Target, a DUF3293 domain-containing protein from Pseudomonadota: MTTASLIPSETLFAYLETNFIVFDEQMFILRIGQYCPTLSHLYKIHKTKTCLFITAYNPYGQILNESVNLKRNIDLATELEDKALKYCPAEGKHPSGDWPSESSYLVLSLSLEESCELGKKYEQNAIVWCDSDCVPQLILLR

Starting nanobody (both chains are numbered sequentially): QVQLQESGGGLVQAGGSLRLSCAASGSSIEGALAGWYRQAPGKQREFVAISYQSLPGPAGSVKGRFTISRDNAKNTVYLQMNSLEPEDTAVYYCNVNQIPGSYWGQGTQVTVSA

Structure prediction before any mutation:
């Protein structure tokens, strides 16, 4: 039986409105459900077909102090480096400013299954994942 | 695994209405994030409507003309399309995001004639 998600609806709808900002050589923004032509170019350069937008900040939406969040993100980045994954810095930022910004990473070349496992490890409500169609999707983890 | 089957597409004159259905099998979609996307010839796939826990999410490009709804007893998601215009001509895809996956139907063609 597939159970209903535990994510509050206002939190989920905030994700749908969030700018997922990627700080590559040129900054670009991912939005759920919107084709991203810059991402298509990035895939070609790195010879990849997938990306994952992930943070370790604020597990399950529980706001933690910055030093704890920074340590969690350092742990995440260390794991990415240990796996020799390509990634770049990023930030999830809601346009209203009513939701805390979260330092994040855009990670290339993970499968959906691997991406979900990583997001669950860092206790996230959801991740943003994109296949070769370059249309970002919100993937619910809980 | 969830399998999705869209239906209800077809040819309709401008100003008309259609209701698309997305029947899910293999697993219940109650509580899932479900939505509709479309892809017109020569264009990229674009978001149309989304629903979470039976609540409609932020509207896509077709504000006010299209309404998403669900019937959990039939494990089905609907898209009511009103005031159709020729620019609505596209293949419409159902998407269900269910823990731990994202699933797509094969699409249903909607053609709106002037």
């Amino acid at each position: 039986m597939t159970t209903a998600s535990l994510i509050p609806s206002e939190t989920l709808f905030a994700y749908l409105e969030t700018n997922f900002i990627v700080f590559d050589e040129q900054m670009f923004i991912l939005r759920i459900g919107q084709y991203c032509p810059t991402l298509s170019h990035l895939y070609k350069i790195h010879k990849t077909k997938t990306c994952l937008f992930i943070t370790a900040y604020n597990p399950y939406g529980q706001i933690l102090n910055e030093s704890v969040n920074l340590k969690r993100n350092i742990d995440l980045a260390t794991e990415l480096e240990d796996k020799a994954l390509k990634y770049c810095p990023a930030e999830g930022k809601h346009p209203s400013g009513d939701w805390p910004s979260e330092s994040s990473y855009l990670v290339l070349s993970l499968s959906l299954e691997e991406s979900c496992e990583l997001g669950k490890k860092y206790e996230q409500n959801a991740i943003v994942w994109c296949d070769s169609d370059c249309v970002p999707q919100l993937i619910l983890l809980r | 695994q969830v399998q999705l089957q869209e239906s209800g597409g077809g040819l309709v004159q401008a100003g008309g209405s259609l209701r698309l259905s997305c029947a899910a099998s293999g697993s219940s979609i109650e509580g899932a994030l479900a939505g509709w996307y479309r892809q017109a010839p020569g264009k990229q796939r674009e978001f149309v409507a989304i629903s979470y826990q039976s609540l409609p999410g932020p509207a896509g490009s077709v504000k006010g003309r299209f309404t998403i709804s669900r019937d959990n007893a039939k494990n089905t998601v609907y898209l009511q399309m009103n005031s159709l215009e020729p620019e609505d001509t596209a293949v419409y895809y159902c998407n269900v995001n269910q823990i731990p996956g994202s699933y797509w139907g094969q699409g249903t063609q909607v053609t709106v004639s002037a």

Every structure and every effect on binding described here is a computational prediction, not a measurement.

## Design 1: L33I, Y52R

Binder L33 (CDR1) packs against target L138 and L140. Binder Y52 (CDR2) hydrogen-bonds to target S5 and the I7 backbone, and contacts S9, L12 and F13. With both swaps, the predicted complex is far less stable than that of the reference (the best design so far, initially the starting sequence), so neither is kept. No reliable binding mode emerges, and the two effects cannot be separated.

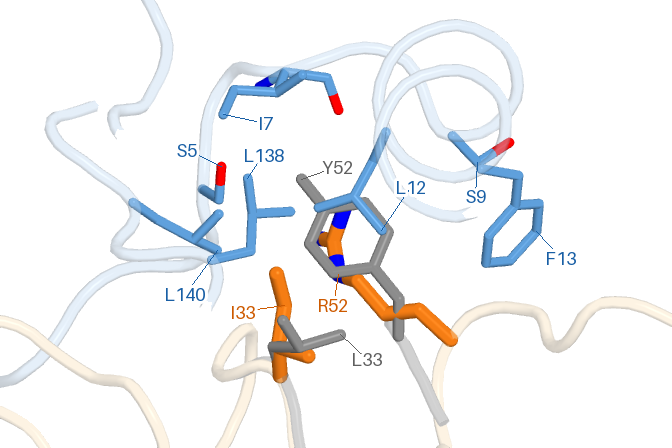
Y52R and L33I overlaid on the reference pose near target S5, L12 and L140, with old side chains gray, new ones orange and target residues blue. Here and below, any dashes link polar atoms that lie close in one sampled model; the text goes by what most predictions agree on, which may be fewer bonds.

## Design 2: S102L

Binder S102 (CDR3) hydrogen-bonds to target Q137. In the S102L variant, predicted recognition of the target is greatly improved, and this design becomes the reference. Leucine lies against target Q137 and I139, probably burying nonpolar strand surface that serine cannot cover. Binder Y37 and N95 now hydrogen-bond to Q137, and binder G31 gains a backbone hydrogen bond with target S5.

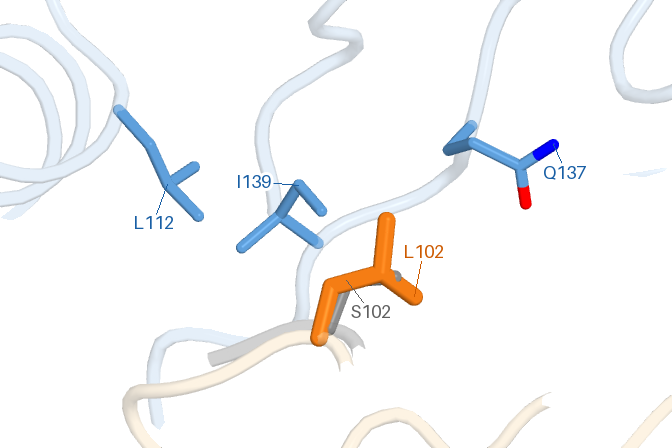
S102L with target L112, Q137 and I139.

## Design 3: L33F

Binder L33, which rests on target L138 and L140, becomes phenylalanine. This form is predicted to perform far worse than the reference and is dropped. Its placement is uncertain. The ring is still hydrophobic, so its size or shape probably suits this leucine patch poorly.

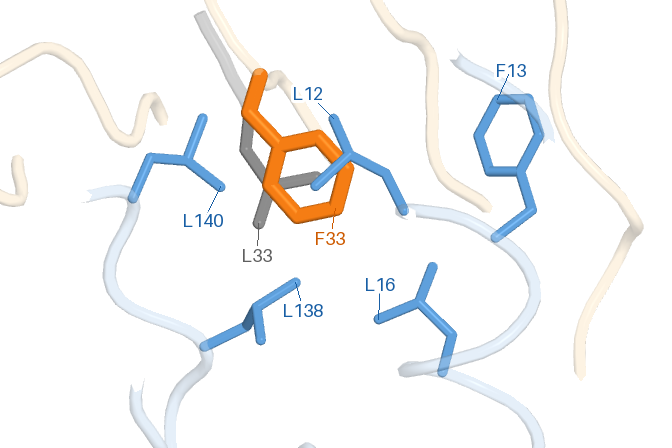
L33F with target L12, L138 and L140.

## Design 4: L55R

Binder L55 (CDR2) contacts target F13. The L55R variant is predicted to bind about as tightly as the reference, which stands. Arginine keeps the contact, perhaps laying its aliphatic stem on the ring while its charge stays in solvent.

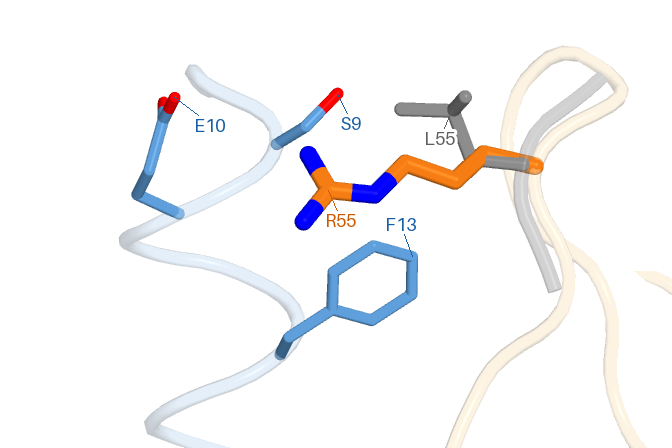
L55R with target S9, E10 and F13.

## Design 5: Y52M

In the reference, binder Y52 hydrogen-bonds to target S5 and the I7 backbone, and packs among S5, I7, S9, L12, F13 and L140. Y52M likely makes a much looser binder and is discarded. No dependable pose is found. Methionine, like the earlier arginine, lacks the rigid ring and hydroxyl that appear to fit this site.

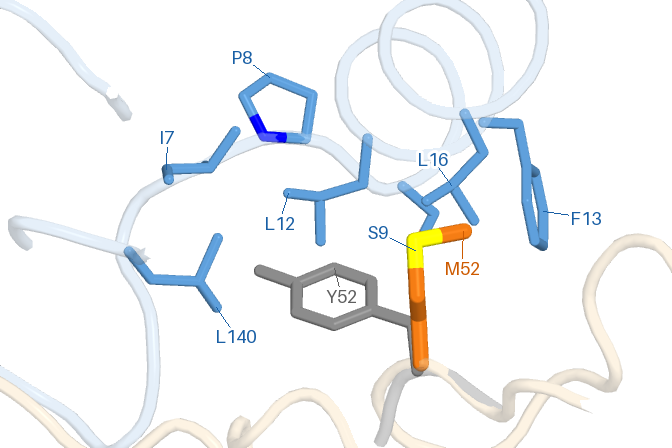
Y52M with target I7, S9, L12, F13 and L140.

## Design 6: G31S, P100L

Binder G31 (CDR1) shares a backbone hydrogen bond with target S5, while P100 (CDR3) grazes target C116, K120 and I139. With both swaps, predicted affinity holds steady, and neither is kept. S31 touches target A4 instead. L100 contacts target C116, K120 and L141 and forms a backbone hydrogen bond with L140. These gains may be offset because binder N97 and I99 no longer pack on L140, and I99 also leaves S5.

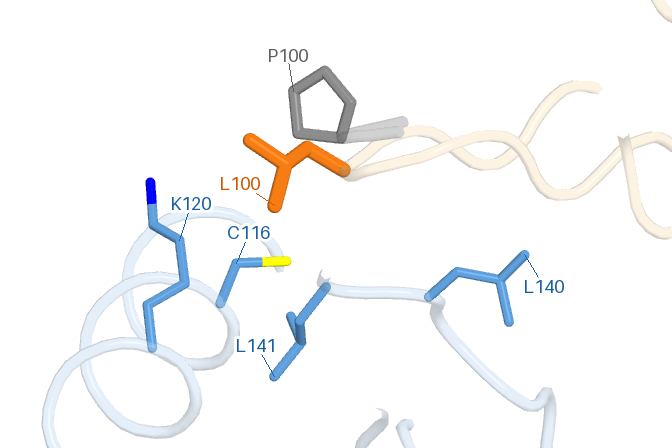
P100L with target C116, K120, L140 and L141.

## Design 7: P100L, L102D

Binder P100 lies at the edge of the contact, and L102 covers target Q137 and I139. If the binder acquires both swaps, the complex is expected to be much less stable, so the reference stays. The variant has no well-defined pose. P100L was tolerated in design 6, which points to the charge beside I139 as the likelier cause.

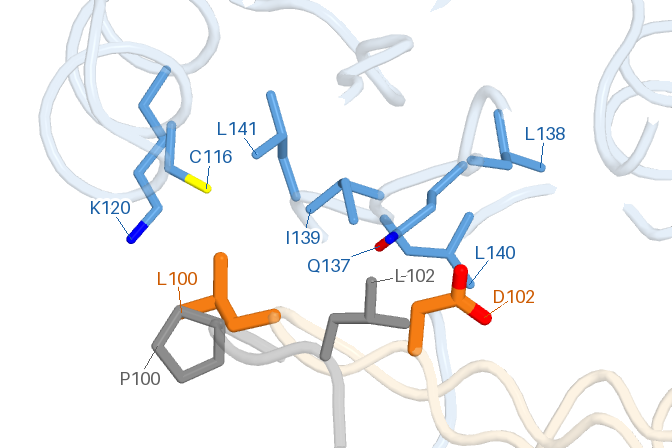
P100L and L102D with target K120, Q137, I139 and L140.

## Design 8: L33N, I50D, Q53N

Binder L33 contacts target L138 and L140. In CDR2, I50 touches target L16 and Q53 hydrogen-bonds to the target S5 backbone. Predicted recognition is far poorer in this variant, which is set aside. It cannot be placed reliably. Polar groups facing target leucines are plausibly costly, although no swap is isolated.

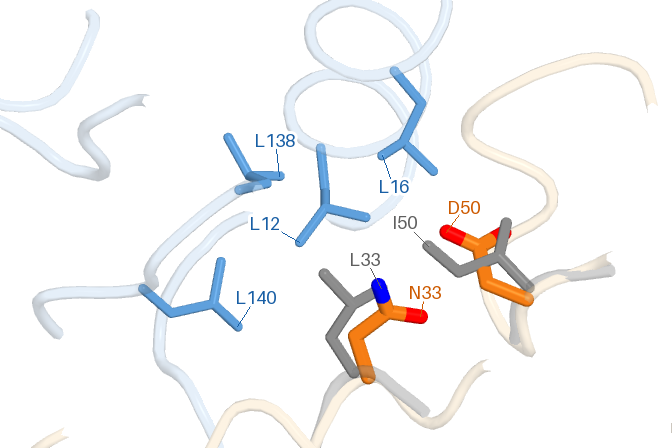
L33N and I50D overlaid on the reference pose near target L16, L138 and L140.

## Design 9: G31D

Binder G31, whose backbone bonds to target S5, becomes aspartate. The modelled form performs on a par with the reference and is not retained. D31 touches target A4 in place of that bond, suggesting room for a small side chain near the target's N-terminus.

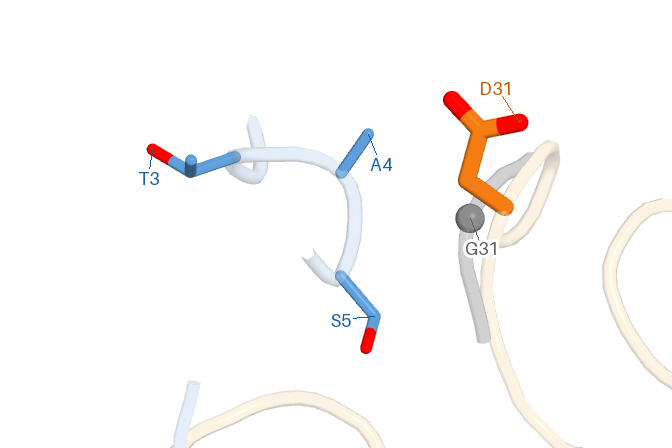
G31D with target T3, A4 and S5.

## Design 10: S27A

Binder S27 (CDR1) has no persistent contact with the target. The S27A variant is expected to bind about as tightly as the reference, which remains in place. Alanine only brushes target T2, probably too lightly to matter.

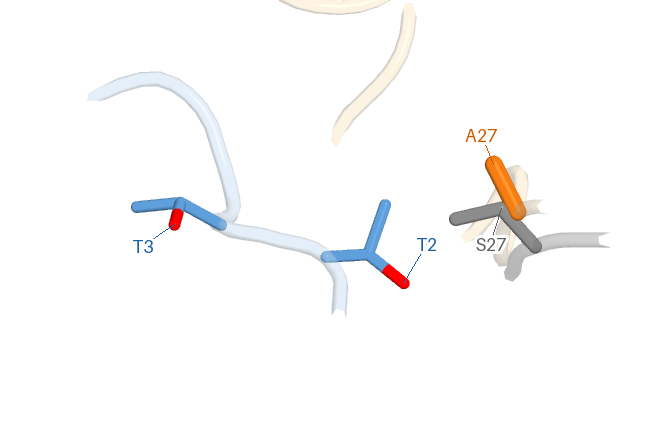
S27A with target T2 and T3.

## Design 11: P56S, P100S, L102N

Binder P56 (CDR2) skims target F13, P100 skims C116, K120 and I139, and L102 packs against Q137 and I139. Together the swaps likely make a much looser binder, and they are dropped. No credible pose results. Losing leucine at 102 is a plausible cause, as in design 7, but the proline swaps could contribute.

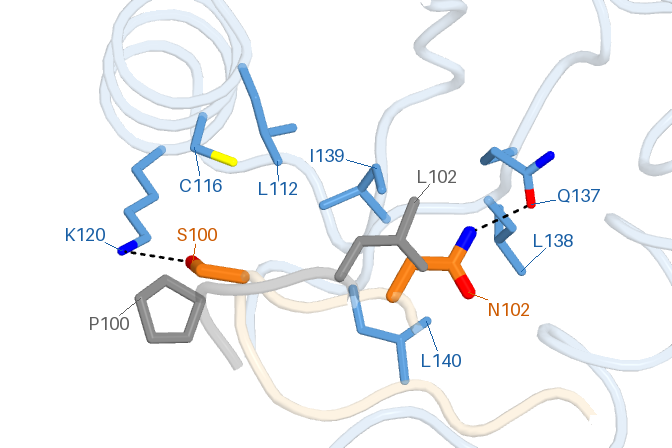
L102N and P100S with target C116, K120, Q137 and I139.

## Design 12: S27D, G31Y, L33R

All three positions are in CDR1: S27 has no steady partner, G31 bonds to the target S5 backbone, and L33 meets target L138 and L140. Should the binder carry these swaps, its predicted affinity falls sharply, so none is kept. The binding mode is unresolved. Arginine would put a charge against leucines, though the bulky Y31 may also interfere.

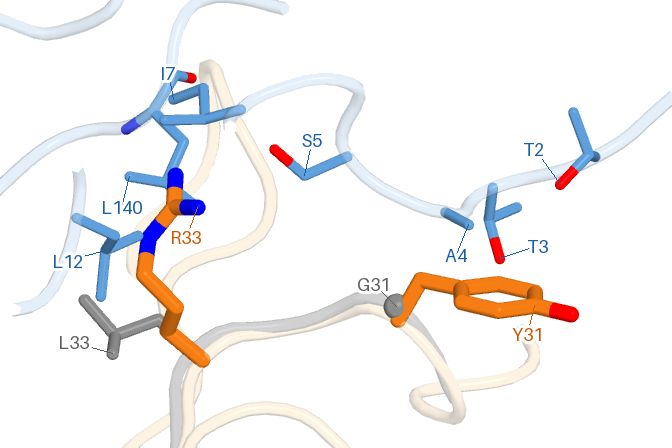
L33R and G31Y overlaid on the reference pose near target A4, S5, L12 and L140.

## Design 13: G31S

Binder G31, the backbone partner of target S5, becomes serine, this time alone. The complex is predicted to be as stable as before, and the reference is unchanged. S31 makes no lasting contact, while binder framework R45 gains a salt bridge with target D133. The S5 backbone bond again appears dispensable.

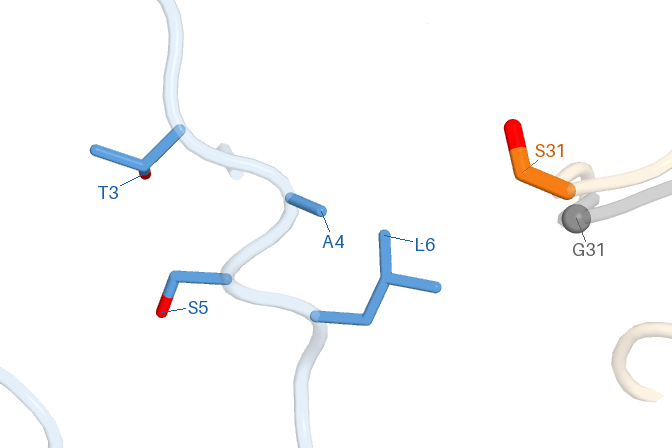
G31S with target A4, S5 and L6.

## Design 14: S27N, G57Y, I99L

Binder S27 has no regular contact, G57 (CDR2) just reaches target F13, and I99 (CDR3) packs against target S5, L140, L141 and R142. Predicted recognition improves in this variant, which becomes the reference. Y57 lies against target L16 and E17, L99 retains only L141, and N27 remains free. Binder L33 gains target L12, while G31 loses its S5 bond and P58 leaves E17. The new ring on the target helix is a plausible source of the gain, but the swaps act together here.

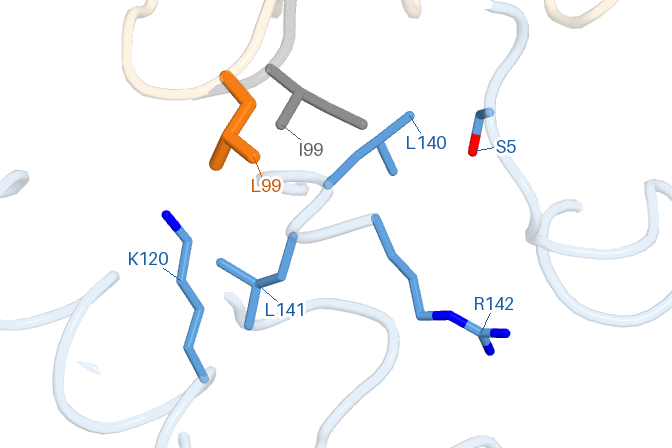
I99L with target S5, L140, L141 and R142.

## Design 15: Y57K

Binder Y57, which covers target L16 and E17, becomes lysine. This form is predicted to perform far worse than the reference and is rejected. K57 contacts target F13 and forms a salt bridge with E17, but leaves L16. Binder L99 gains target L140, and Y37 loses target G33. An exposed charge pair apparently cannot replace aromatic packing on this helix.

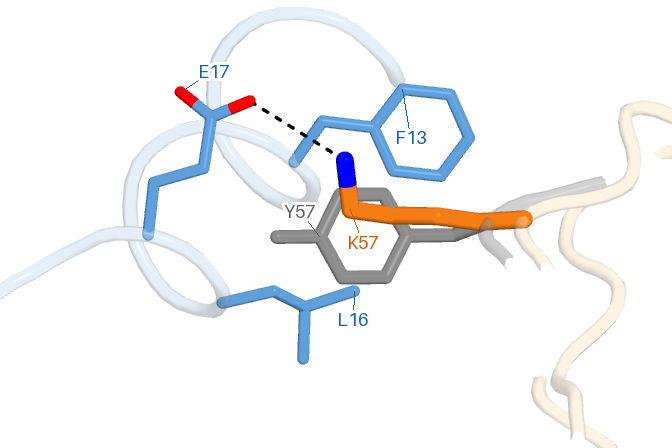
Y57K with target F13, L16 and E17.

## Design 16: L33R, Y57T, L99F

Binder L33 now touches target L12, L138 and L140, Y57 touches L16 and E17, and L99 touches L141. The variant is predicted to bind far less tightly than the reference and is discarded. Its position on the target is uncertain. Either the charge at 33 or the missing ring at 57 could explain this, and L99F cannot be judged separately.

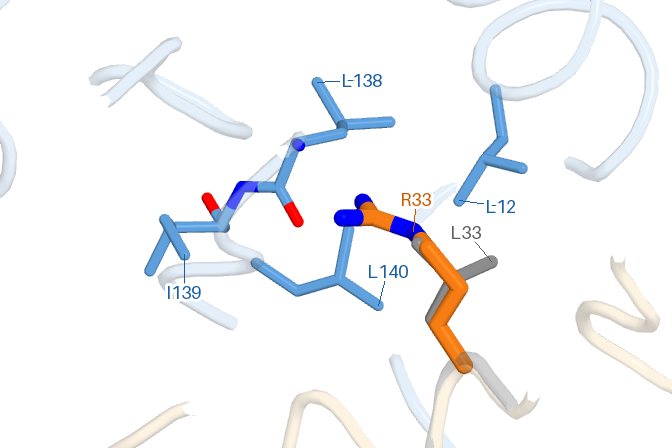
L33R overlaid on the reference pose near target L12, L138 and L140.

## Design 17: P56T, P100S

Binder P56 lightly touches target F13, and P100 lightly touches target L112 and C116. The pair likely makes a tighter binder and is carried into the reference. T56 has no steady contact. S100 packs against target C116, hydrogen-bonds to K120 and pairs with the L140 backbone. Removing proline frees a backbone NH, but L100 also made that pairing without a net gain, so serine's side chain or P56T may matter too. Binder Q53 switches from target S5 to S9, Y57 takes over F13 from Y52, F47 gains Q34, and L99 loses L141.

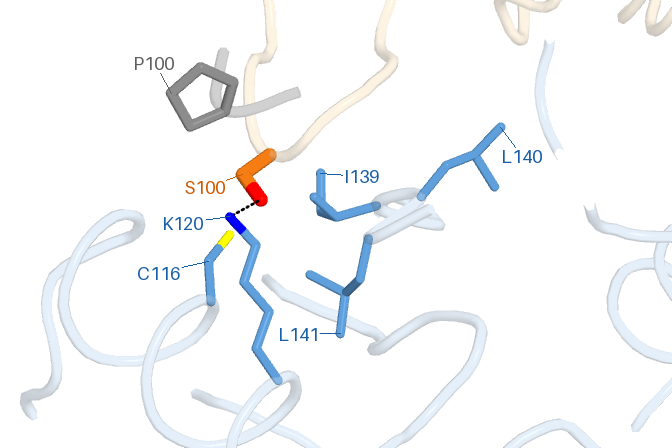
P100S with target C116, K120 and L140.

## Design 18: L102D

Binder L102, which sits on target Q137 and I139, becomes aspartate. With this swap alone, predicted affinity falls steeply, and the reference stands. D102 still touches I139 but not Q137. Binder N95 loses its hydrogen bond to Q137, and Y52 stops packing on target I7. A carboxylate on this nonpolar surface is probably costly to desolvate, consistent with leucine outperforming every polar residue tried here.

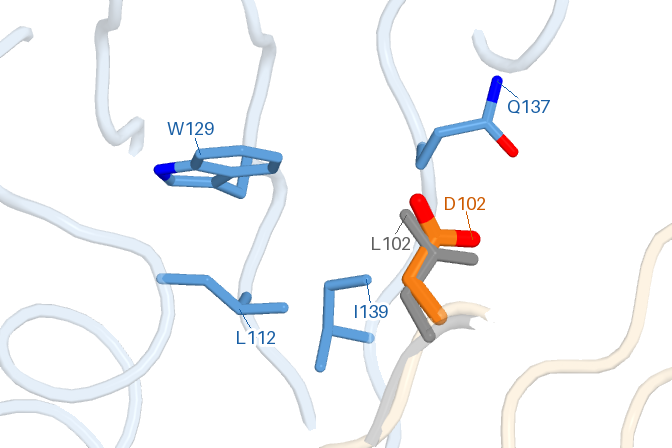
L102D with target L112, W129, Q137 and I139.

## Final design and target preferences

Design 17 is the best overall. It carries S27N, P56T, G57Y, I99L, P100S and S102L, has a confidently modelled interface, and is predicted to bind far better than the starting nanobody.

Final sequence: QVQLQESGGGLVQAGGSLRLSCAASGNSIEGALAGWYRQAPGKQREFVAISYQSLTYPAGSVKGRFTISRDNAKNTVYLQMNSLEPEDTAVYYCNVNQLSGLYWGQGTQVTVSA

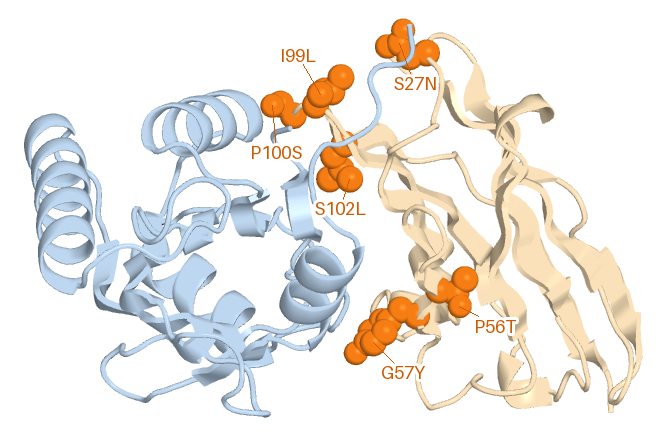
The final complex, with the target pale blue, the binder pale orange and side chains that differ from the start as orange spheres.

The predictions favor a binder that covers both the target's N-terminal helix and its Q137–L140 strand. Binder position 33 prefers leucine against target L12, L138 and L140. Position 52 prefers tyrosine, packing near the helix start and hydrogen-bonding to target S5 and I7. Tyrosine at 57 suits target F13, L16 and E17, with binder I50 also on L16.

Along the strand, the models favor leucine at 102 over target I139, with binder Y37 and N95 bonding to Q137 and N97 to the backbone. Serine fits at 100, beside target K120 and L140, though its benefit appears only together with P56T. Binder framework residues Q44, R45 and F47 add contacts with the target G33–Y35 loop and D133.

Binder positions 27, 31 and 55 tolerate the single swaps tried. The predictions argue against phenylalanine at 33, methionine at 52, lysine at 57 and aspartate at 102, and more generally against trading this hydrophobic packing for polar or charged groups.